# How an antibody meets a strand and a basic loop on an Arcobacteraceae phage protein

The target is a phage protein from Arcobacteraceae; the sequence here may be one domain of it. The binder is an antibody Fv, a heavy-chain and a light-chain variable domain. Each chain is numbered sequentially from its own first residue.

Target sequence: MKKLFLIDIPNKTRERQIDSIKNDIRKYIKREKSKKLPIGFNSWFFDCKFGQTKEDAKDINFADVMKNVDLAQSENHPSFYLEIVAKAIFREKKLSNDANDDEILED

Starting design: VH: QVQLVQSGAEVKKPGASVKVSCKASGYSLTNSAMNWVRQAPGQGLEWMGWIFANLRNTNYAQKVQGRVTMTADTSTSTAYMDLRSLRSDDTAVYYCARLEYFREDDKYHIKDVWGQGTTVTVSS VL: DIVMTQTPLSLSVTPGQPASISCKSSQSLVDSNGDTALYWYLQKPGQPPQLLIYELSNRFSGVPDRFSGSGSGTDFTLKISRVEAEDVGIYYCMQLKNMRMTFGQGTKVEIK

Here is the predicted structure of the unmutated complex.
Amino acid sequence: MKKLFLIDIPNKTRERQIDSIKNDIRKYIKREKSKKLPIGFNSWFFDCKFGQTKEDAKDINFADVMKNVDLAQSENHPSFYLEIVAKAIFREKKLSNDANDDEILED
Amino acid sequence: QVQLVQSGAEVKKPGASVKVSCKASGYSLTNSAMNWVRQAPGQGLEWMGWIFANLRNTNYAQKVQGRVTMTADTSTSTAYMDLRSLRSDDTAVYYCARLEYFREDDKYHIKDVWGQGTTVTVSS
Amino acid sequence: DIVMTQTPLSLSVTPGQPASISCKSSQSLVDSNGDTALYWYLQKPGQPPQLLIYELSNRFSGVPDRFSGSGSGTDFTLKISRVEAEDVGIYYCMQLKNMRMTFGQGTKVEIK
Repeated sequence: MKKLFLIDIPNKTRERQIDSIKNDIRKYIKREKSKKLPIGFNSWFFDCKFGQTKEDAKDINFADVMKNVDLAQSENHPSFYLEIVAKAIFREKKLSNDANDDEILED
Repeated sequence: QVQLVQSGAEVKKPGASVKVSCKASGYSLTNSAMNWVRQAPGQGLEWMGWIFANLRNTNYAQKVQGRVTMTADTSTSTAYMDLRSLRSDDTAVYYCARLEYFREDDKYHIKDVWGQGTTVTVSS
Repeated sequence: DIVMTQTPLSLSVTPGQPASISCKSSQSLVDSNGDTALYWYLQKPGQPPQLLIYELSNRFSGVPDRFSGSGSGTDFTLKISRVEAEDVGIYYCMQLKNMRMTFGQGTKVEIK
């Protein structure tokens, strides 16, 4: 996902727009996690960038995606840019970071 | 521009150790595997192992198991390969390399990046 | 570990003519999904290896369409439809099925 999200859509409240955006993000992550992994890899990792525009976007942790979306709302930004790229990795199943990734999807 | 920049050439005596560095620029090490591959003069490519930097997860080739330690410093985006108890047949060019699969525009993509190589000479 | 065996080890080619390099693996490189963990690299003189073909037959970005990979389970072929002067170097097959890279011995390609 490499997308500029508008929070300034007519006929919708900002809260409703943010909820719709969060649902789109969750749906995208769920689809990407279901994609077939290349042979020798066991997990998808998500590299993320966030900013007001593509040009000023900076790296963020995947766990902070929804926090940054909420900040764009609270600071009354008319838009934000979000980049989420799935990368194939190998990790052990008992890592606490995997639990944090699941928390992002569950809400 | 993604690059892997390695430390300079080393000359060592048998029994010594060598530590080769590999710095990633324009790219983060945090959740990617780094491979180490060597090539003796006039010989083919030989895989030594990989490290997954964020998790300190490693996998070593059997030929160097017990003599190699791979580490990474994610704050400096630098991976290290430490080879101990050097022998003359460890004389080689040592490469760091990254093969990465990612998804973009609903398609599978691959990125392959190699360092410039580090010559290690082991001689008495 | 999976052993990779290349033939020939050396190849001398007239410019504009085809070339073919064979690679055999000691085990099947096919996964349960039908994907094949077979890769081809070119190492030009004085340079690190560069990826040509990934997962059997996919050309890496910027690789000319005169390069093609094919094969089945344990028998693989790299073809160059018309060899050019820039294709000189050593070609390696590599497998990644078990997360442990193994390379063929290499095939040196020269222009005569």

The starting heavy chain does most of the work. Its CDR-H3 runs beside the target strand around Val85 to Ile89, where the backbones of heavy-chain Tyr101 and Arg103 hydrogen-bond to the backbones of target Ala88 and Ala86. The side chain of Arg103 forms a salt bridge with target Glu32, while heavy-chain Glu100 and Asp106 pair with target Lys87 and Lys35. CDR-H2 covers target Ile89, Phe90 and Arg91. The light chain borders the loop from target Lys36 to Gly40, mainly through CDR-L1.

The structures and the binding effects described here are all computed predictions, not measurements. Each round tries one or two mutations on the template, the best-ranked design up to that point.

## CDR-H2 and CDR-H3 by the strand, CDR-L1 by the loop

Round 1 combines heavy-chain L55D in CDR-H2 with heavy-chain R103Y in CDR-H3. The pair is predicted to be strongly deleterious, so the template stays as it was. Leu55 had rested against target Arg91, and Arg103 had held Glu32 while also touching Lys35 and Trp44. Neither new side chain is placed reliably in the model, so its contacts cannot be read. Tyr103 has no positive charge to offer Glu32, which may account for part of the loss, but the round cannot divide the blame between the two mutations.

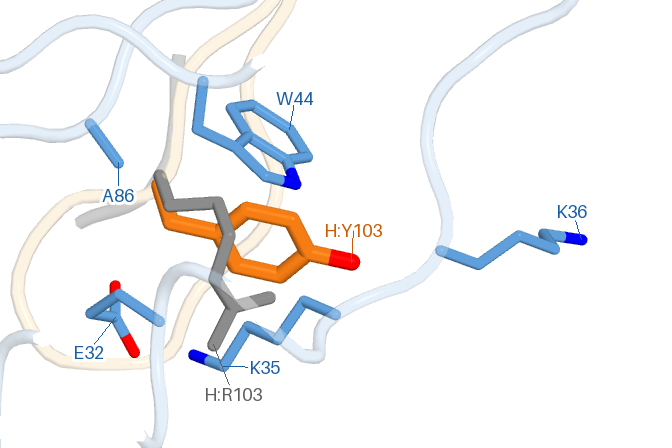
Close-up of heavy-chain R103Y with target Glu32, Lys35, Lys36, Trp44 and Ala86; the old side chain is gray, the new one orange and the target's residues blue. The close-ups each come from a single predicted structure, whose polar contacts are dashed; some don't hold up in repeat predictions, and the text doesn't count them.

Round 2 moves to CDR-L1 with light-chain D31E. Predicted binding is essentially unchanged, and the template keeps Asp31. The acid sits against target Ile39 before and after. Glutamate keeps the negative charge and adds only a little length, which plausibly explains the small effect. Nearby, the side chain of light-chain Asn33 picks up a hydrogen bond to the backbone of target Leu37, and contacts with target Phe90 shift from light-chain Met99 to heavy-chain Phe52.

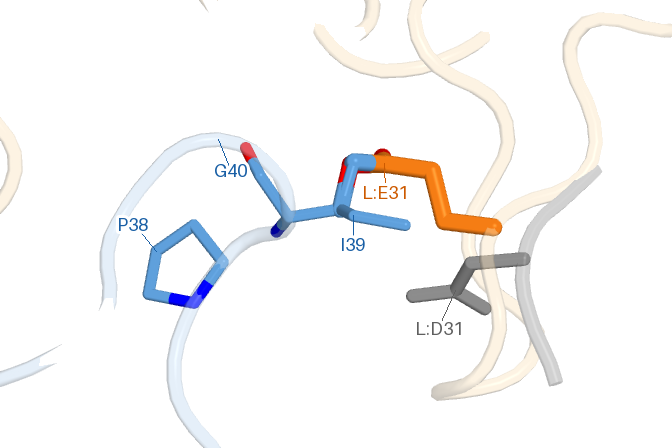
Close-up of light-chain D31E with target Pro38, Ile39 and Gly40.

## The outer part of CDR-H2 and the length of CDR-H3

Round 3 joins heavy-chain N57E with heavy-chain F102Y. The double mutant ranks better and becomes the new template, carrying both mutations forward. Position 57 makes only light contact near target Phe90 and Glu92, and Glu57 now also reaches Arg91. Tyr102 keeps the contacts Phe102 had with target Val85 and Lys87. A negative charge near Arg91 may help, but this round alone cannot say which mutation matters. One contact is lost: heavy-chain Glu104 no longer lies against target Lys2.

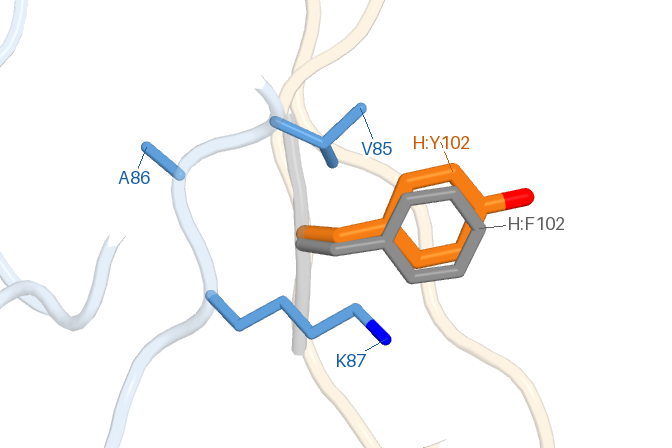
Close-up of heavy-chain F102Y with target Val85, Ala86 and Lys87.

Round 4 tests heavy-chain N59K together with heavy-chain Y108R. This combination is computed to be unfavorable, and neither mutation is kept. Lys59 replaces Asn59's hydrogen bond to target Glu92 with a salt bridge, and heavy-chain Glu57 gains a hydrogen bond to the backbone of Glu92. At position 108, Tyr had touched target Lys36 and Trp44 and hydrogen-bonded through its side chain to the backbone of Lys36; Arg108 lies against Pro38 instead. Losing the aromatic ring and its hydrogen bond is a likely cost, though the two mutations remain entangled.

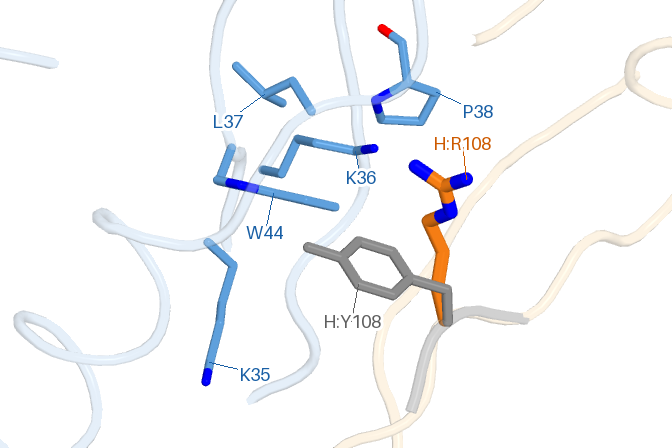
Close-up of heavy-chain Y108R with target Lys35, Lys36, Leu37, Pro38 and Trp44.

Round 5 tries heavy-chain Y108I by itself. It ranks worse than the template, so Tyr108 stays. Ile108 also moves to target Pro38, giving up the contacts with Lys36 and Trp44 and the hydrogen bond to the Lys36 backbone. Isoleucine is greasy but neither aromatic nor able to hydrogen-bond through its side chain, so hydrophobicity alone appears not to be enough here. A new contact between heavy-chain Arg103 and target Ala86 does not make up the difference.

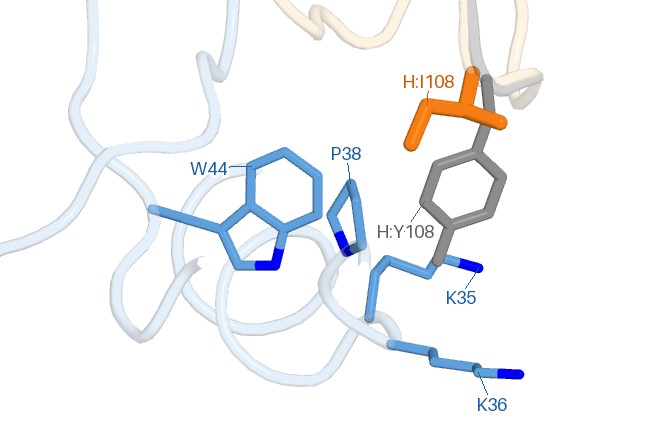
Close-up of heavy-chain Y108I with target Lys35, Lys36, Pro38 and Trp44.

Round 6 is heavy-chain E57N, which restores the starting residue at that position while leaving Tyr102 in place. Predicted binding is reduced, and Glu57 remains in the template. Asn57 actually makes firmer contact with target Glu92, including a hydrogen bond, whereas Glu57 had only brushed Phe90, Arg91 and Glu92. The likeliest reading is that the negative charge near Arg91 is worth more than the added contact. Because this mutation stands alone, it supports Glu57 as a contributor to the gain in round 3; the share due to Tyr102 stays open.

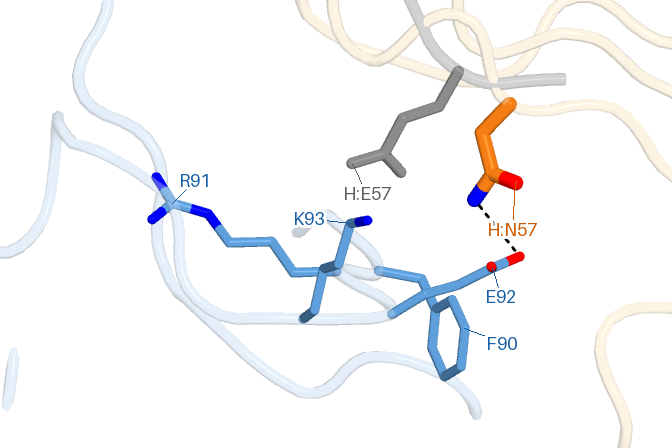
Close-up of heavy-chain E57N with target Phe90, Arg91, Glu92 and Lys93.

Round 7 pairs heavy-chain Y101F with heavy-chain Y108R. The pair is far inferior by the score, and the template does not change. Phe101 keeps everything recorded for Tyr101: contact with target Pro38 and Phe41, and the backbone-to-backbone hydrogen bond with Ala88. Arg108, by contrast, only grazes Pro38, and heavy-chain Asp106 loses its salt bridge with target Lys35. The contacts point toward position 108 as the weaker spot, but Y101F is never tested alone and cannot be cleared. Heavy-chain Glu104 does regain contact with target Lys2.

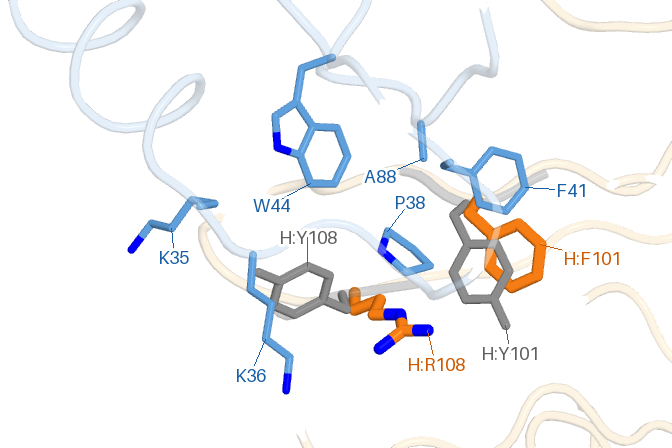
Close-up of heavy-chain Y101F and Y108R with target Lys35, Lys36, Pro38, Phe41, Trp44 and Ala88.

## The face of CDR-H2 and the tip of CDR-L1

Round 8 introduces heavy-chain L55Y in CDR-H2. It is predicted to be beneficial, and Tyr55 joins the template. Leu55 touched only target Arg91; Tyr55 reaches Phe45 and Ile89 as well. A larger aromatic side chain can cover more of this mixed greasy and basic patch, which probably underlies the gain. Heavy-chain Asn31 also comes into contact with target Lys87.

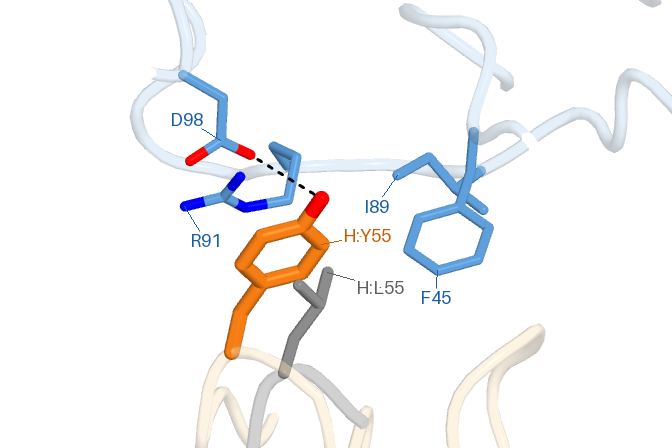
Close-up of heavy-chain L55Y with target Phe45, Ile89, Arg91 and Asp98.

Round 9 returns to the light chain with N33S. The change is predicted to be neutral, and Asn33 is retained. Ser33 still touches target Lys36 and adds a hydrogen bond to it, while light-chain Asp31 gains a salt bridge with the same lysine. These extra polar contacts bring no computed benefit, a reminder that counting interactions is not the same as ranking designs.

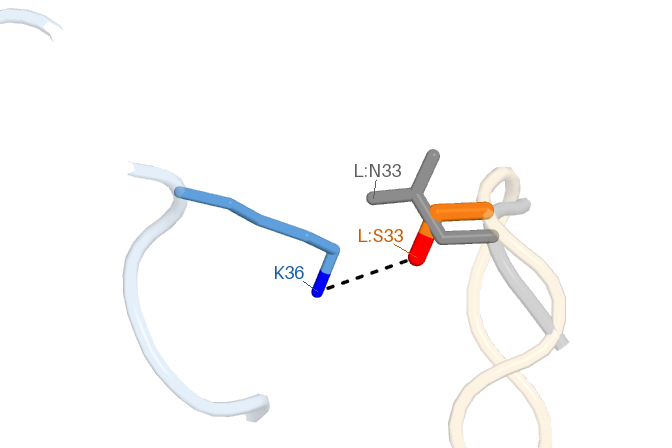
Close-up of light-chain N33S with target Lys36.

Round 10 is light-chain D31N. It is computed to be unfavorable, so Asp31 stays. Both residues rest against target Ile39, and no other contact changes. The mutation removes a negative charge, but the listed contacts do not explain the drop.

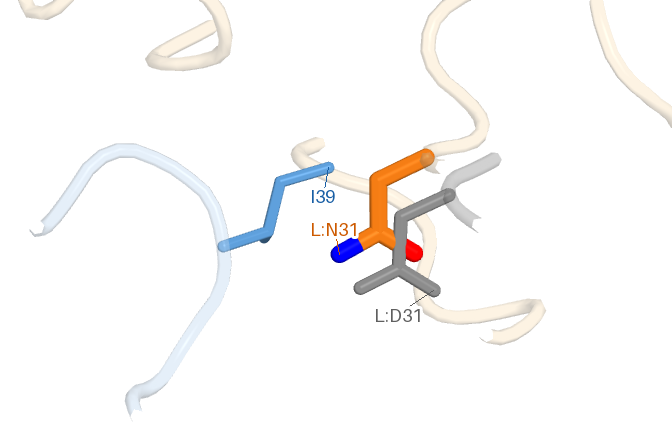
Close-up of light-chain D31N with target Ile39.

Round 11 combines heavy-chain W50L and N54W, effectively moving a tryptophan along CDR-H2. Predicted binding is about the same, and neither mutation is adopted. Leu50 loses the steady contact that Trp50 had with target Phe90. Trp54 keeps Asn54's contact with target Phe45 and adds Asn61. A loss at one position may be offsetting a gain at the other, but the pair cannot show this.

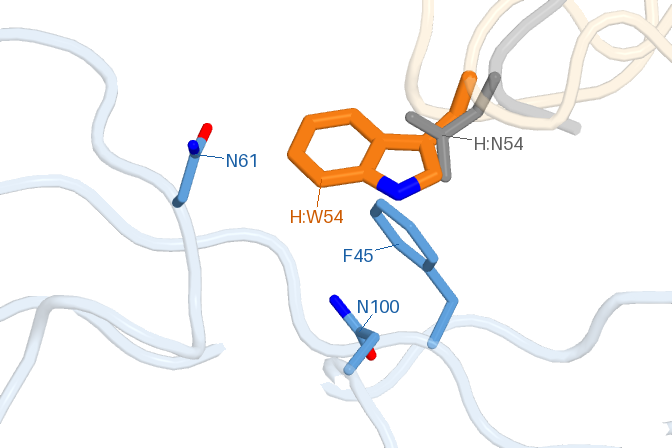
Close-up of heavy-chain N54W with target Phe45, Asn61 and Asn100.

## CDR-H3 against the strand, and CDR-L1 again

Round 12 cuts a side chain away with heavy-chain Y102G. The result ranks far worse, and Tyr102 stays. Tyr102 had covered target Val85 and Lys87. Glycine has no side chain to replace that surface, and the model does not place it reliably. The loss of the aromatic side chain is the natural suspect, and here no second mutation clouds the result.

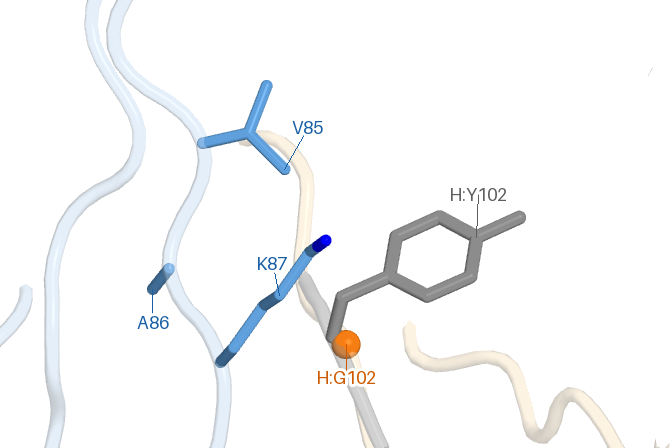
Close-up of heavy-chain Y102G with target Val85, Ala86 and Lys87.

Round 13 tests heavy-chain Y108W. This mutant is superior by the score and becomes the template. Trp108 preserves the side-chain hydrogen bond to the backbone of target Lys36 and the contact with Trp44, then extends over Leu37, Pro38, Lys87 and Ala88. Its larger aromatic surface is a reasonable explanation for the improvement. Heavy-chain Arg103 also meets target Ala86, while heavy-chain Asn31 loses its contact with Lys87.

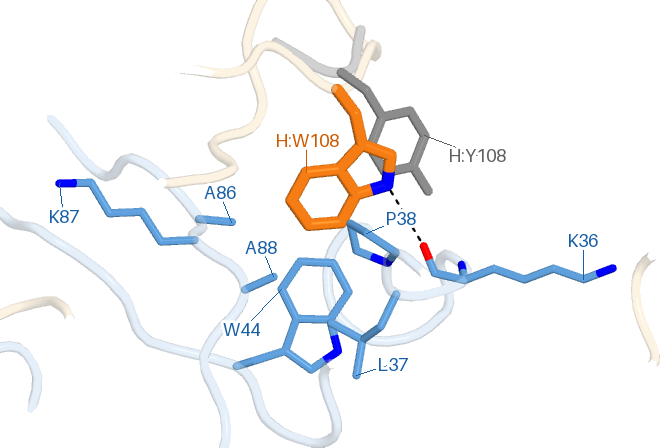
Close-up of heavy-chain Y108W with target Lys36, Leu37, Pro38, Trp44, Ala86, Lys87 and Ala88.

Round 14 repeats light-chain D31N, now beside Trp108. This time predicted binding is unchanged, and the template keeps Asp31. The contact with target Ile39 is again the same. The penalty seen in round 10 therefore seems to depend on the surrounding design, and the contacts do not reveal why.

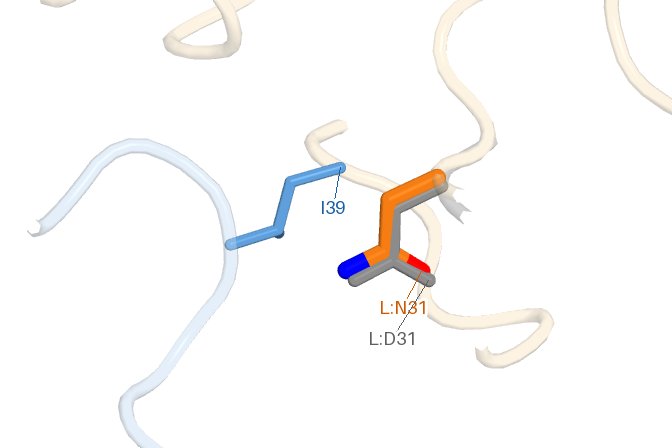
Close-up of light-chain D31N with target Ile39.

## The finished interface

The overall best design is the template from round 13. It carries heavy-chain L55Y, N57E, F102Y and Y108W, and is predicted to bind far better than the starting design.

Final design: VH: QVQLVQSGAEVKKPGASVKVSCKASGYSLTNSAMNWVRQAPGQGLEWMGWIFANYRETNYAQKVQGRVTMTADTSTSTAYMDLRSLRSDDTAVYYCARLEYYREDDKWHIKDVWGQGTTVTVSS VL: DIVMTQTPLSLSVTPGQPASISCKSSQSLVDSNGDTALYWYLQKPGQPPQLLIYELSNRFSGVPDRFSGSGSGTDFTLKISRVEAEDVGIYYCMQLKNMRMTFGQGTKVEIK

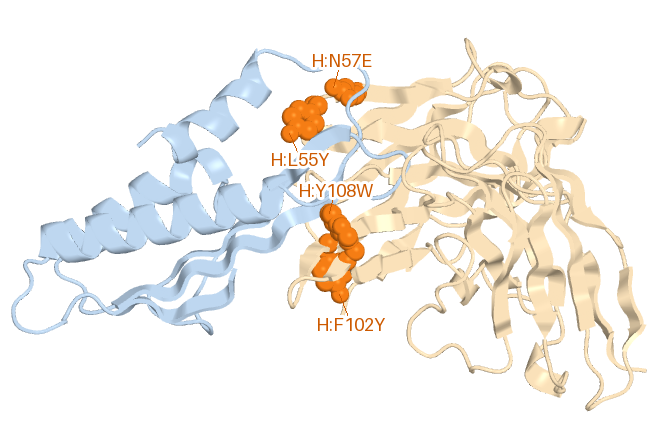
The whole final complex, with the target pale blue, the binder pale orange and the side chains that differ from the start shown as orange spheres.

## What this target wants from a binder

The predictions favor a heavy chain that lays aromatic side chains along the strand and meets the target's basic residues with acids. Position 108 gives the clearest lesson: Trp ranks above Tyr, and Tyr above Ile. Arg appears only in losing pairs, so its own cost is uncertain. A broad aromatic residue that also hydrogen-bonds to the Lys36 backbone is the safest choice.

Position 102 needs a substantial side chain over Val85 and Lys87. Gly is heavily penalized, while the choice between Tyr and Phe is not isolated. At position 55, Tyr is favored over Leu; Asp fails only alongside R103Y, so it is a caution rather than a proven fault. At position 57, Glu is favored over Asn, and in the final model it forms a salt bridge with target Arg91.

Arg103 is worth keeping for its salt bridge with Glu32, although its replacement was never tested alone. The same restraint applies to Tyr101, whose backbone pairs with the strand. Heavy-chain Glu100 and Asp106 form salt bridges with Lys87 and Lys35 in the final model, but neither was mutated, so their value is inferred from contacts only.

The light chain appears more forgiving. Asp and Glu rank alike at position 31, Asn ranges from worse to neutral depending on the template, and Ser is tolerated at position 33. What to avoid, on these predictions, is stripping aromatic surface from CDR-H3, giving up the acid near Arg91, or assuming that an extra hydrogen bond must improve binding.